The target was a DUF2977 domain-containing protein.

Target sequence: MKAFMYDQHYGYLLAEIEVADANNLPPYATIVAPDPTKSYQKFNGTEWVGGMDNATFQQQVAASIAQQQANIKPSEGQQLLMAQQTNITQLQKTVMAQQANLTQMQKMIMKQQATITDLKKGSN

Starting minibinder sequence: SRRFPDSVVLRVAVDADGRRSVAPAGLPYTRPPGSAVVIFRFSRRDLPRLRDVIEILFDYLERLVRQ

Predicted starting complex, target first:
């Protein structure tokens, strides 16, 4: 079954985990599912509260972009923004390519697997 | 969902001898007898907090193995 881990200081959702027993959870975890249609929810100890509806959030982002574009005048700043568009697209392609590459996660895992190194030393 | 492009999925385990391991969930894995395992998904944004979460999970799994 799924449980949801939250930040101990602020209560924001950090991770999902699969657990065998709802009555035996790690600290800072709940079986109460956050609303999947909202962002920035906080867990208050009993329920997930606050947050912004994902559709409303996307509408606000779109409105903010449209207002910014309506106020744009020919300027050095706008030329820089157009140049940044190409960089953003290239970064998006790079991020997508990195999803197929698990190397960064393997580096993080190798640091967490110091226990395996200790086991090899203990075997000697 | 697994289609969330910025999420990471890890297998965190403690074996019957108390030995800890972490691996990507997609790697081949044969679960040792008497081990405890958690599959855990988190956002790539939270990578700096990965160590803290894994330590919490190791302590939890160690308790499960001792039960």
């Amino acid at each position: 079954m799924k449980a949801f881990m939250y930040d101990q200081h602020y209560g924001y959702l950090l991770a999902e985990i699969e657990v065998a027993d709802a009555n035996n959870l790690p600290p800072y975890a709940t079986i109460v599912a956050p609303d999947p249609t909202k962002s920035y929810q906080k867990f208050n100890g009993t329920e997930w509260v606050g947050g912004m509806d994902n559709a409303t959030f996307q509408q606000q982002v779109a409105a903010s972009i449209a207002q910014q574009q309506a106020n744009i005048k020919p300027s050095e700043g706008q030329q820089l923004l157009m140049a940044q568009q190409t960089n953003i697209t290239q970064l998006q392609k790079t991020v997508m390519a990195q999803q197929a590459n698990l190397t960064q996660m393997q580096k993080m895992i190798m640091k967490q697997q110091a226990t395996i190194t200790d086991l090899k030393k203990g075997s000697n | 969902s697994r289609r969330f492009p910025d999420s990471v999925v890890l297998r965190v385990a403690v074996d019957a001898d108390g030995r800890r391991s972490v691996a990507p969930a997609g790697l081949p894995y044969t679960r040792p007898p008497g081990s405890a395992v958690v599959i855990f998904r988190f956002s790539r944004r939270d990578l700096p907090r990965l160590r803290d979460v894994i330590e919490i999970l190791f302590d939890y799994l160690e308790r499960l193995v001792r039960q």

All structures and binding effects described here were predicted by computation, and none was measured.

## Mutant 1: P5E+L57Y

P5E+L57Y ranked far worse than the starting design, the initial baseline. Binder loop residue P5 had made no steady contact, whereas helix residue L57 had packed against target M5, I17 and P26. The mutant could not be placed reliably. A bulkier, more polar tyrosine may have fitted this hydrophobic patch poorly, although neither edit was tested alone.

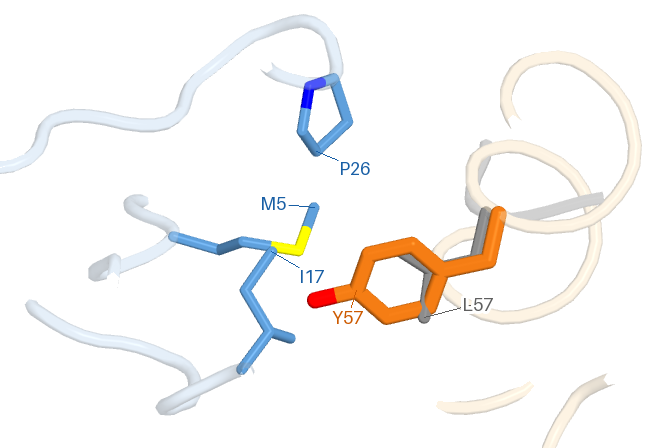
L57Y beside target M5, I17 and P26, with the old side chain gray, the new one orange and target residues blue. The close-ups each come from a single predicted structure, whose polar contacts are dashed; the text follows the consensus of the predictions, so the two can differ.

## Mutant 2: R2P

R2P ranked about level with the baseline and was not retained. Binder loop residue R2 had lacked a steady partner, and proline only grazed target P36 and N54. The pose shifted, bringing binder L47 against target I88 without evident benefit.

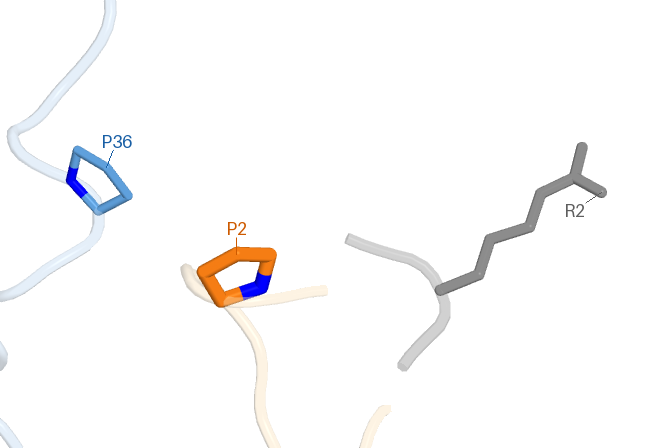
R2P near target P36.

## Mutant 3: R41A

R41A was predicted to impair binding severely and left the binding mode uncertain. R41, in the binder's third strand, had formed a backbone-to-backbone hydrogen bond with target E16. Alanine can make that bond too, suggesting that arginine's length or positive charge mattered beside the acidic E16.

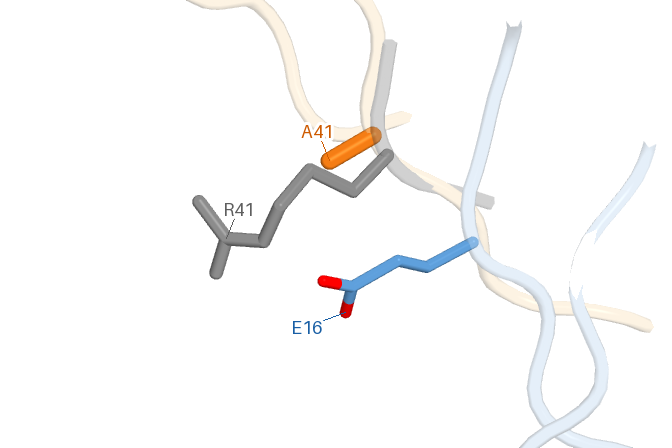
R41A opposite target E16.

## Mutant 4: R41E+Q67L

R41E+Q67L ranked much worse, with no dependable pose. The binder's terminal Q67 had only brushed target N24. Placing a negative charge opposite target E16 was the likelier cause, given the result for R41A, but the edits were not separated.

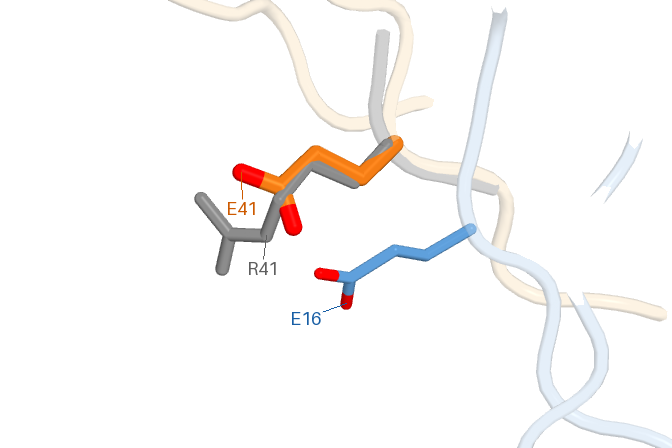
R41E opposite target E16.

## Mutant 5: L57V+Y60E+R63F

L57V+Y60E+R63F ranked far below the baseline. In the binder's helix, Y60 had hydrogen-bonded to the backbone of target N24 and lain against N24, L25 and P26, while binder R63 had scarcely reached target L25. No convincing complex emerged. Shortening L57 and exchanging an aromatic ring for a carboxylate could each have undermined the helix's packing.

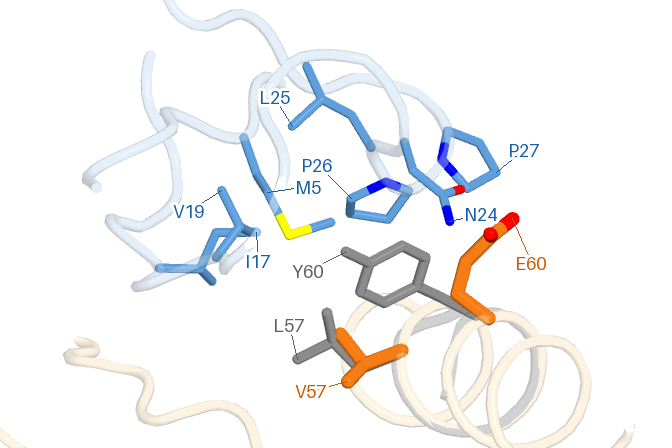
Y60E and L57V with target M5, I17, N24, L25 and P26.

## Mutant 6: R19M+I56V

R19M+I56V was predicted to impair binding greatly, and its placement was unresolved. R19, in the binder's second strand, had no stable contact, whereas helix residue I56 had rested on target P27 and Y28. Valine may have been too short to cover those rings, though an effect of R19M could not be excluded.

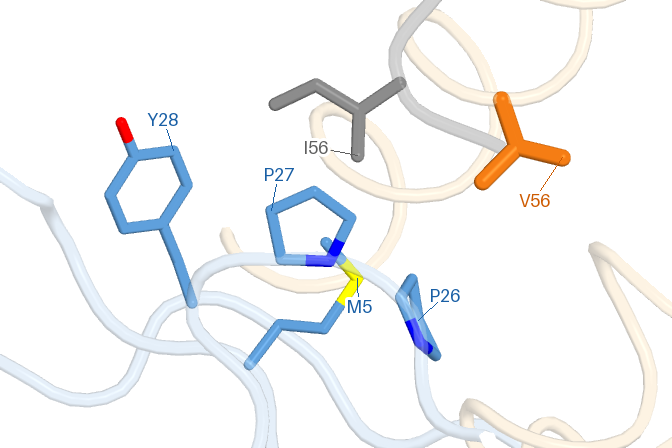
I56V near target M5, P26, P27 and Y28.

## Mutant 7: R3L

R3L ranked better and became the baseline. Arginine at this binder loop position had found no lasting partner. In a shifted pose, leucine nestled against target L13, P34 and P36. Its nonpolar side chain probably suited this leucine and proline surface better than a charged one, extending the interface.

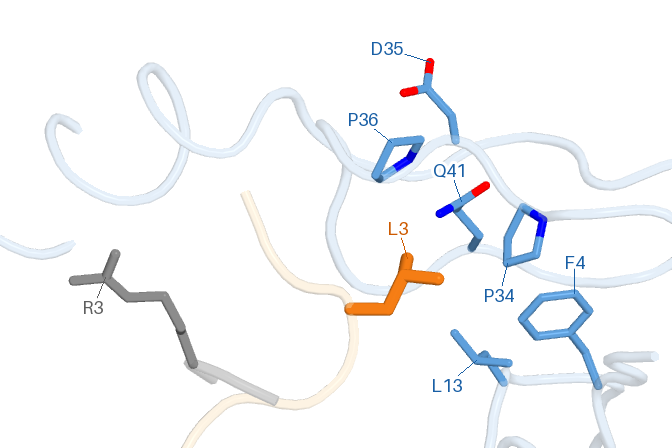
R3L with target L13, P34 and P36.

## Mutant 8: R19N+A23Y+Y60L

R19N+A23Y+Y60L ranked far worse than the new baseline and could not be positioned with confidence. In the binder's second strand, R19 had grazed target I116 and A23 had no steady contact. Leucine lacked the ring and hydroxyl that binder Y60 had offered to target N24, L25 and P26, a plausible cause that was not isolated.

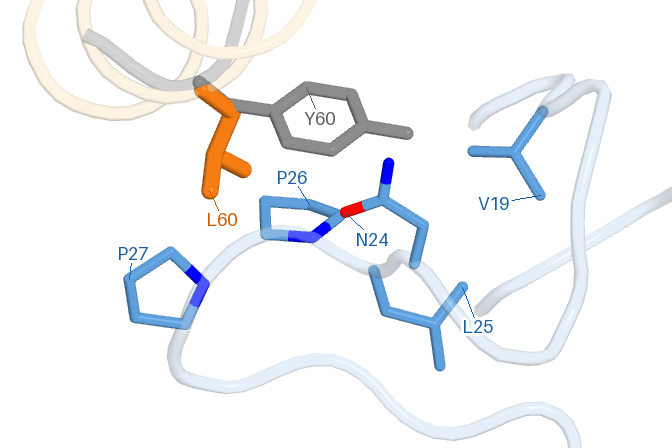
Y60L beside target N24, L25 and P26.

## Mutant 9: S1Q+Y60V

With S1Q+Y60V, predicted binding was sharply impaired and no reliable pose remained. Binder S1 had hydrogen-bonded to the backbone of target P36. Glutamine may have disturbed that bond, while the small valine was unlikely to span the target loop that binder Y60 had covered.

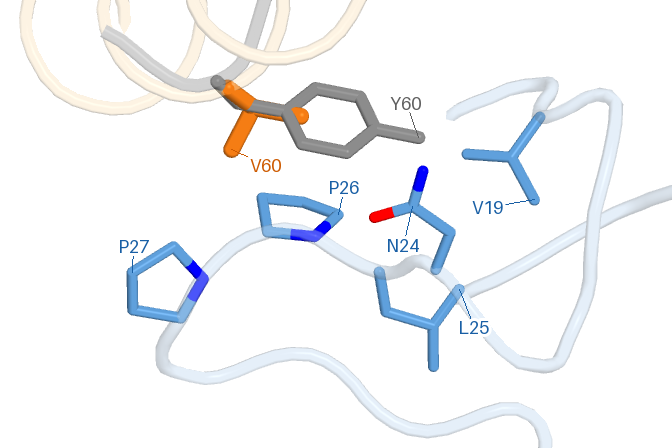
Y60V beside target N24, L25 and P26.

## Mutant 10: R41N+V53Y+R63L

R41N+V53Y+R63L ranked much worse, and the complex was poorly defined. In this baseline, binder R41 had formed a salt bridge with target E16, which neutral asparagine could not reproduce. In the binder's helix, V53 had packed against target M5, where tyrosine might have been crowded, and binder R63 had only skimmed target N24 and L25. Each edit's share was unknown.

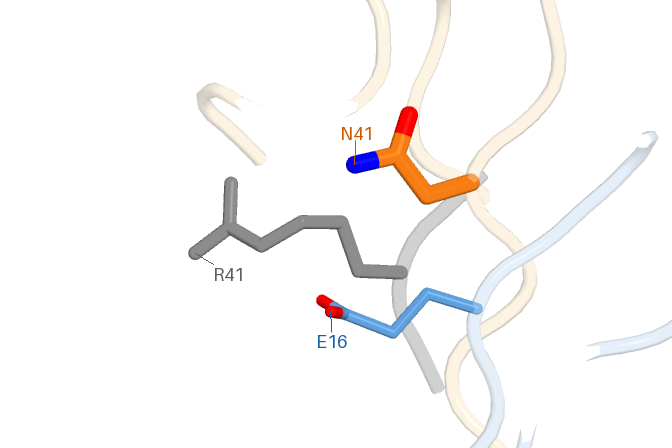
R41N opposite target E16.

## Mutant 11: R19V

R19V alone was predicted to impair binding severely. Binder R19 had made only glancing contact with target I116, yet the mutant had no trustworthy pose. The contacts did not explain this loss, which also cautioned against blaming only I56V or Y60L in mutants 6 and 8.

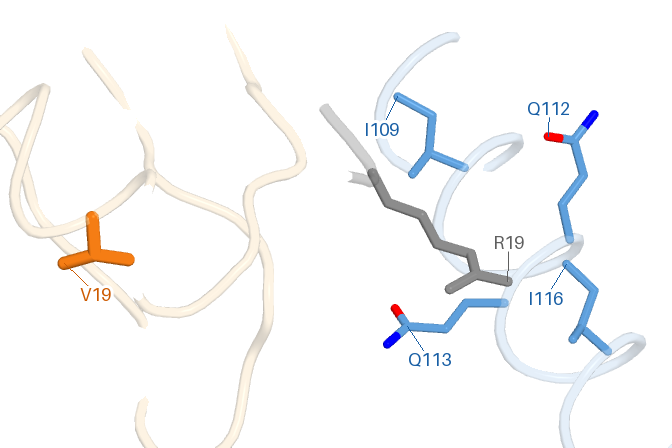
R19V near target I109, Q112, Q113 and I116.

## Mutant 12: R2P+F42M

R2P+F42M was predicted to improve binding, and both edits joined R3L in the baseline. Binder P2 packed against target P36, which arginine had only brushed. In the binder's third strand, F42 had lightly touched target L14 and A15, whereas the more flexible methionine settled against L14. The pose shifted, and binder I39 lost its packing with target E18. R2P had been neutral earlier, but in the absence of R3L, so neither edit could be credited alone.

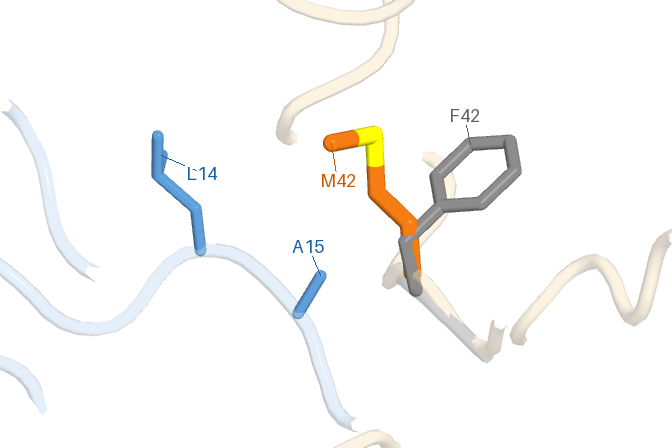
F42M beside target L14 and A15.

## Mutant 13: L3E

L3E ranked worse than the baseline. Glutamate kept contact with target P36 but gave up L13 and P34. In the altered pose, binder F4 met target L14 and binder I39 regained its packing with target E18, without making up the deficit. This supported a preference for a hydrophobic side chain at binder position 3.

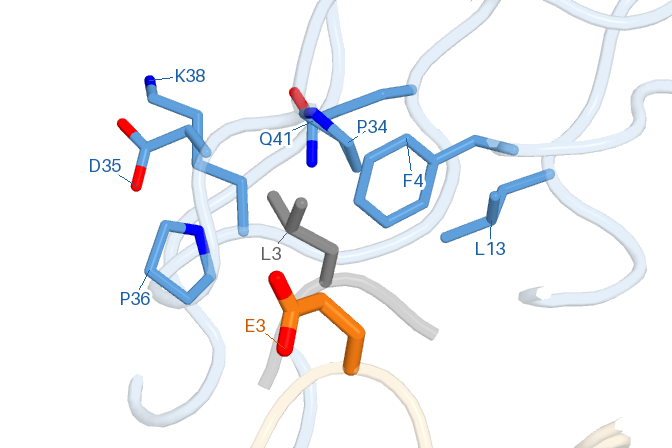
L3E with target L13, P34 and P36.

## Mutant 14: R41V+I56N

R41V+I56N ranked far worse and yielded no credible placement. Valine removed the charge that had paired with target E16, and asparagine put a polar amide where binder I56 had contacted target M5, P27 and Y28. Either change could have accounted for the loss.

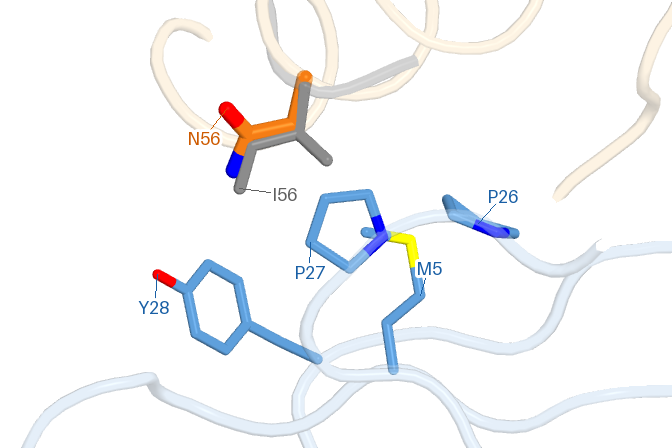
I56N near target M5, P26, P27 and Y28.

## Mutant 15: F40V+P48D+Y60W

F40V+P48D+Y60W ranked better, and all three edits were carried forward. Binder W60 preserved the packing against target N24, L25 and P26 and hydrogen-bonded to N24, whose backbone tyrosine had bound. Unlike glutamate, leucine or valine, tryptophan offered both an aromatic face and a hydrogen-bond donor, which may explain why it was accommodated.

Binder strand residue V40 kept phenylalanine's contact with target I17 but not A15, and binder helix position 48 had no steady contact before or after. As the pose shifted, binder M42 moved from target L14 to A15, and binder V53 reached target L14. The gain could not be assigned to one edit.

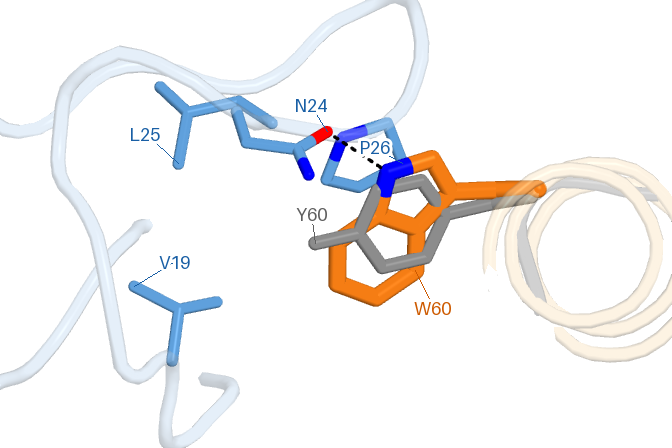
Y60W with target V19, N24, L25 and P26.

## Mutant 16: R20N

R20N was predicted to impair binding greatly and was discarded. R20, in the binder's second strand, had no persistent contact, and asparagine only grazed target Q84 and N87. The pose shifted, breaking the salt bridges from binder R41 to target E16 and from binder R49 to target D7. The damage therefore appeared indirect, and the local contacts did not explain it.

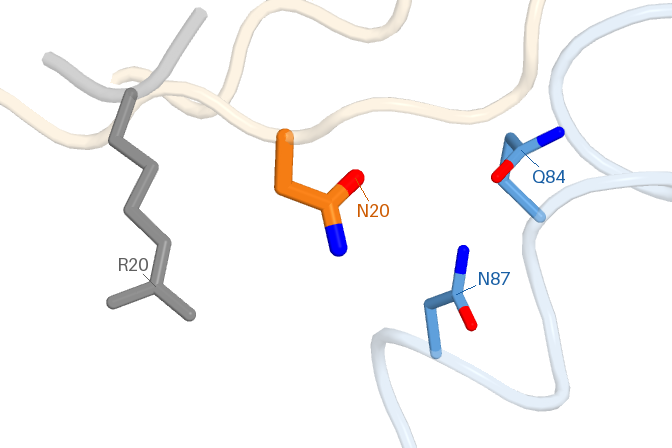
R20N near target Q84 and N87.

## Final design

The best design was mutant 15, which carried R2P+R3L+F40V+F42M+P48D+Y60W. It ranked far better than the starting design, and its interface was predicted with confidence.

Final sequence: SPLFPDSVVLRVAVDADGRRSVAPAGLPYTRPPGSAVVIVRMSRRDLDRLRDVIEILFDWLERLVRQ

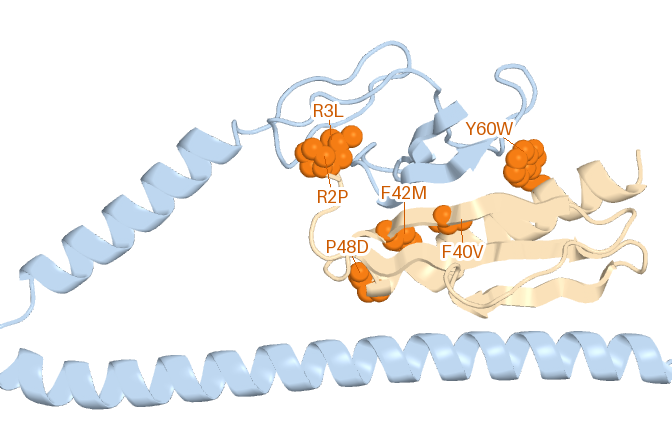
The final complex, with the target pale blue, the binder pale orange and the side chains that differ from the start as orange spheres.

## What the target favored

The predictions favored a binder strand paired with the target's strand, through backbone hydrogen bonds from binder I39 and R41 to target E18 and E16, respectively. Arginine was preferred at position 41, where it added a salt bridge to target E16. Nonpolar side chains flanked it, with binder V38 and V40 on target I17 and binder M42 on target A15.

Along the binder's helix, the favored design placed aliphatic V53, I56 and L57 over target M5, L14, I17, P26, P27 and Y28. Positively charged binder R49 paired with target D7, and an aromatic hydrogen-bond donor at binder position 60 covered target N24, L25 and P26. In the binder's N-terminal loop, hydrophobic L3 had the clearest individual support, contacting target F4, L13, P34 and P36. Beside it, binder P2 met target P36, and binder F4 lay along target L13 to E16.

The predictions argued against a charge at binder position 3 and against replacing R41. Mutants with a nonaromatic residue at binder position 60, or with changes of size or polarity at 53, 56 or 57, also ranked far worse, although each carried other edits. Binder R19 and R20 appeared best retained despite having little direct contact with the target.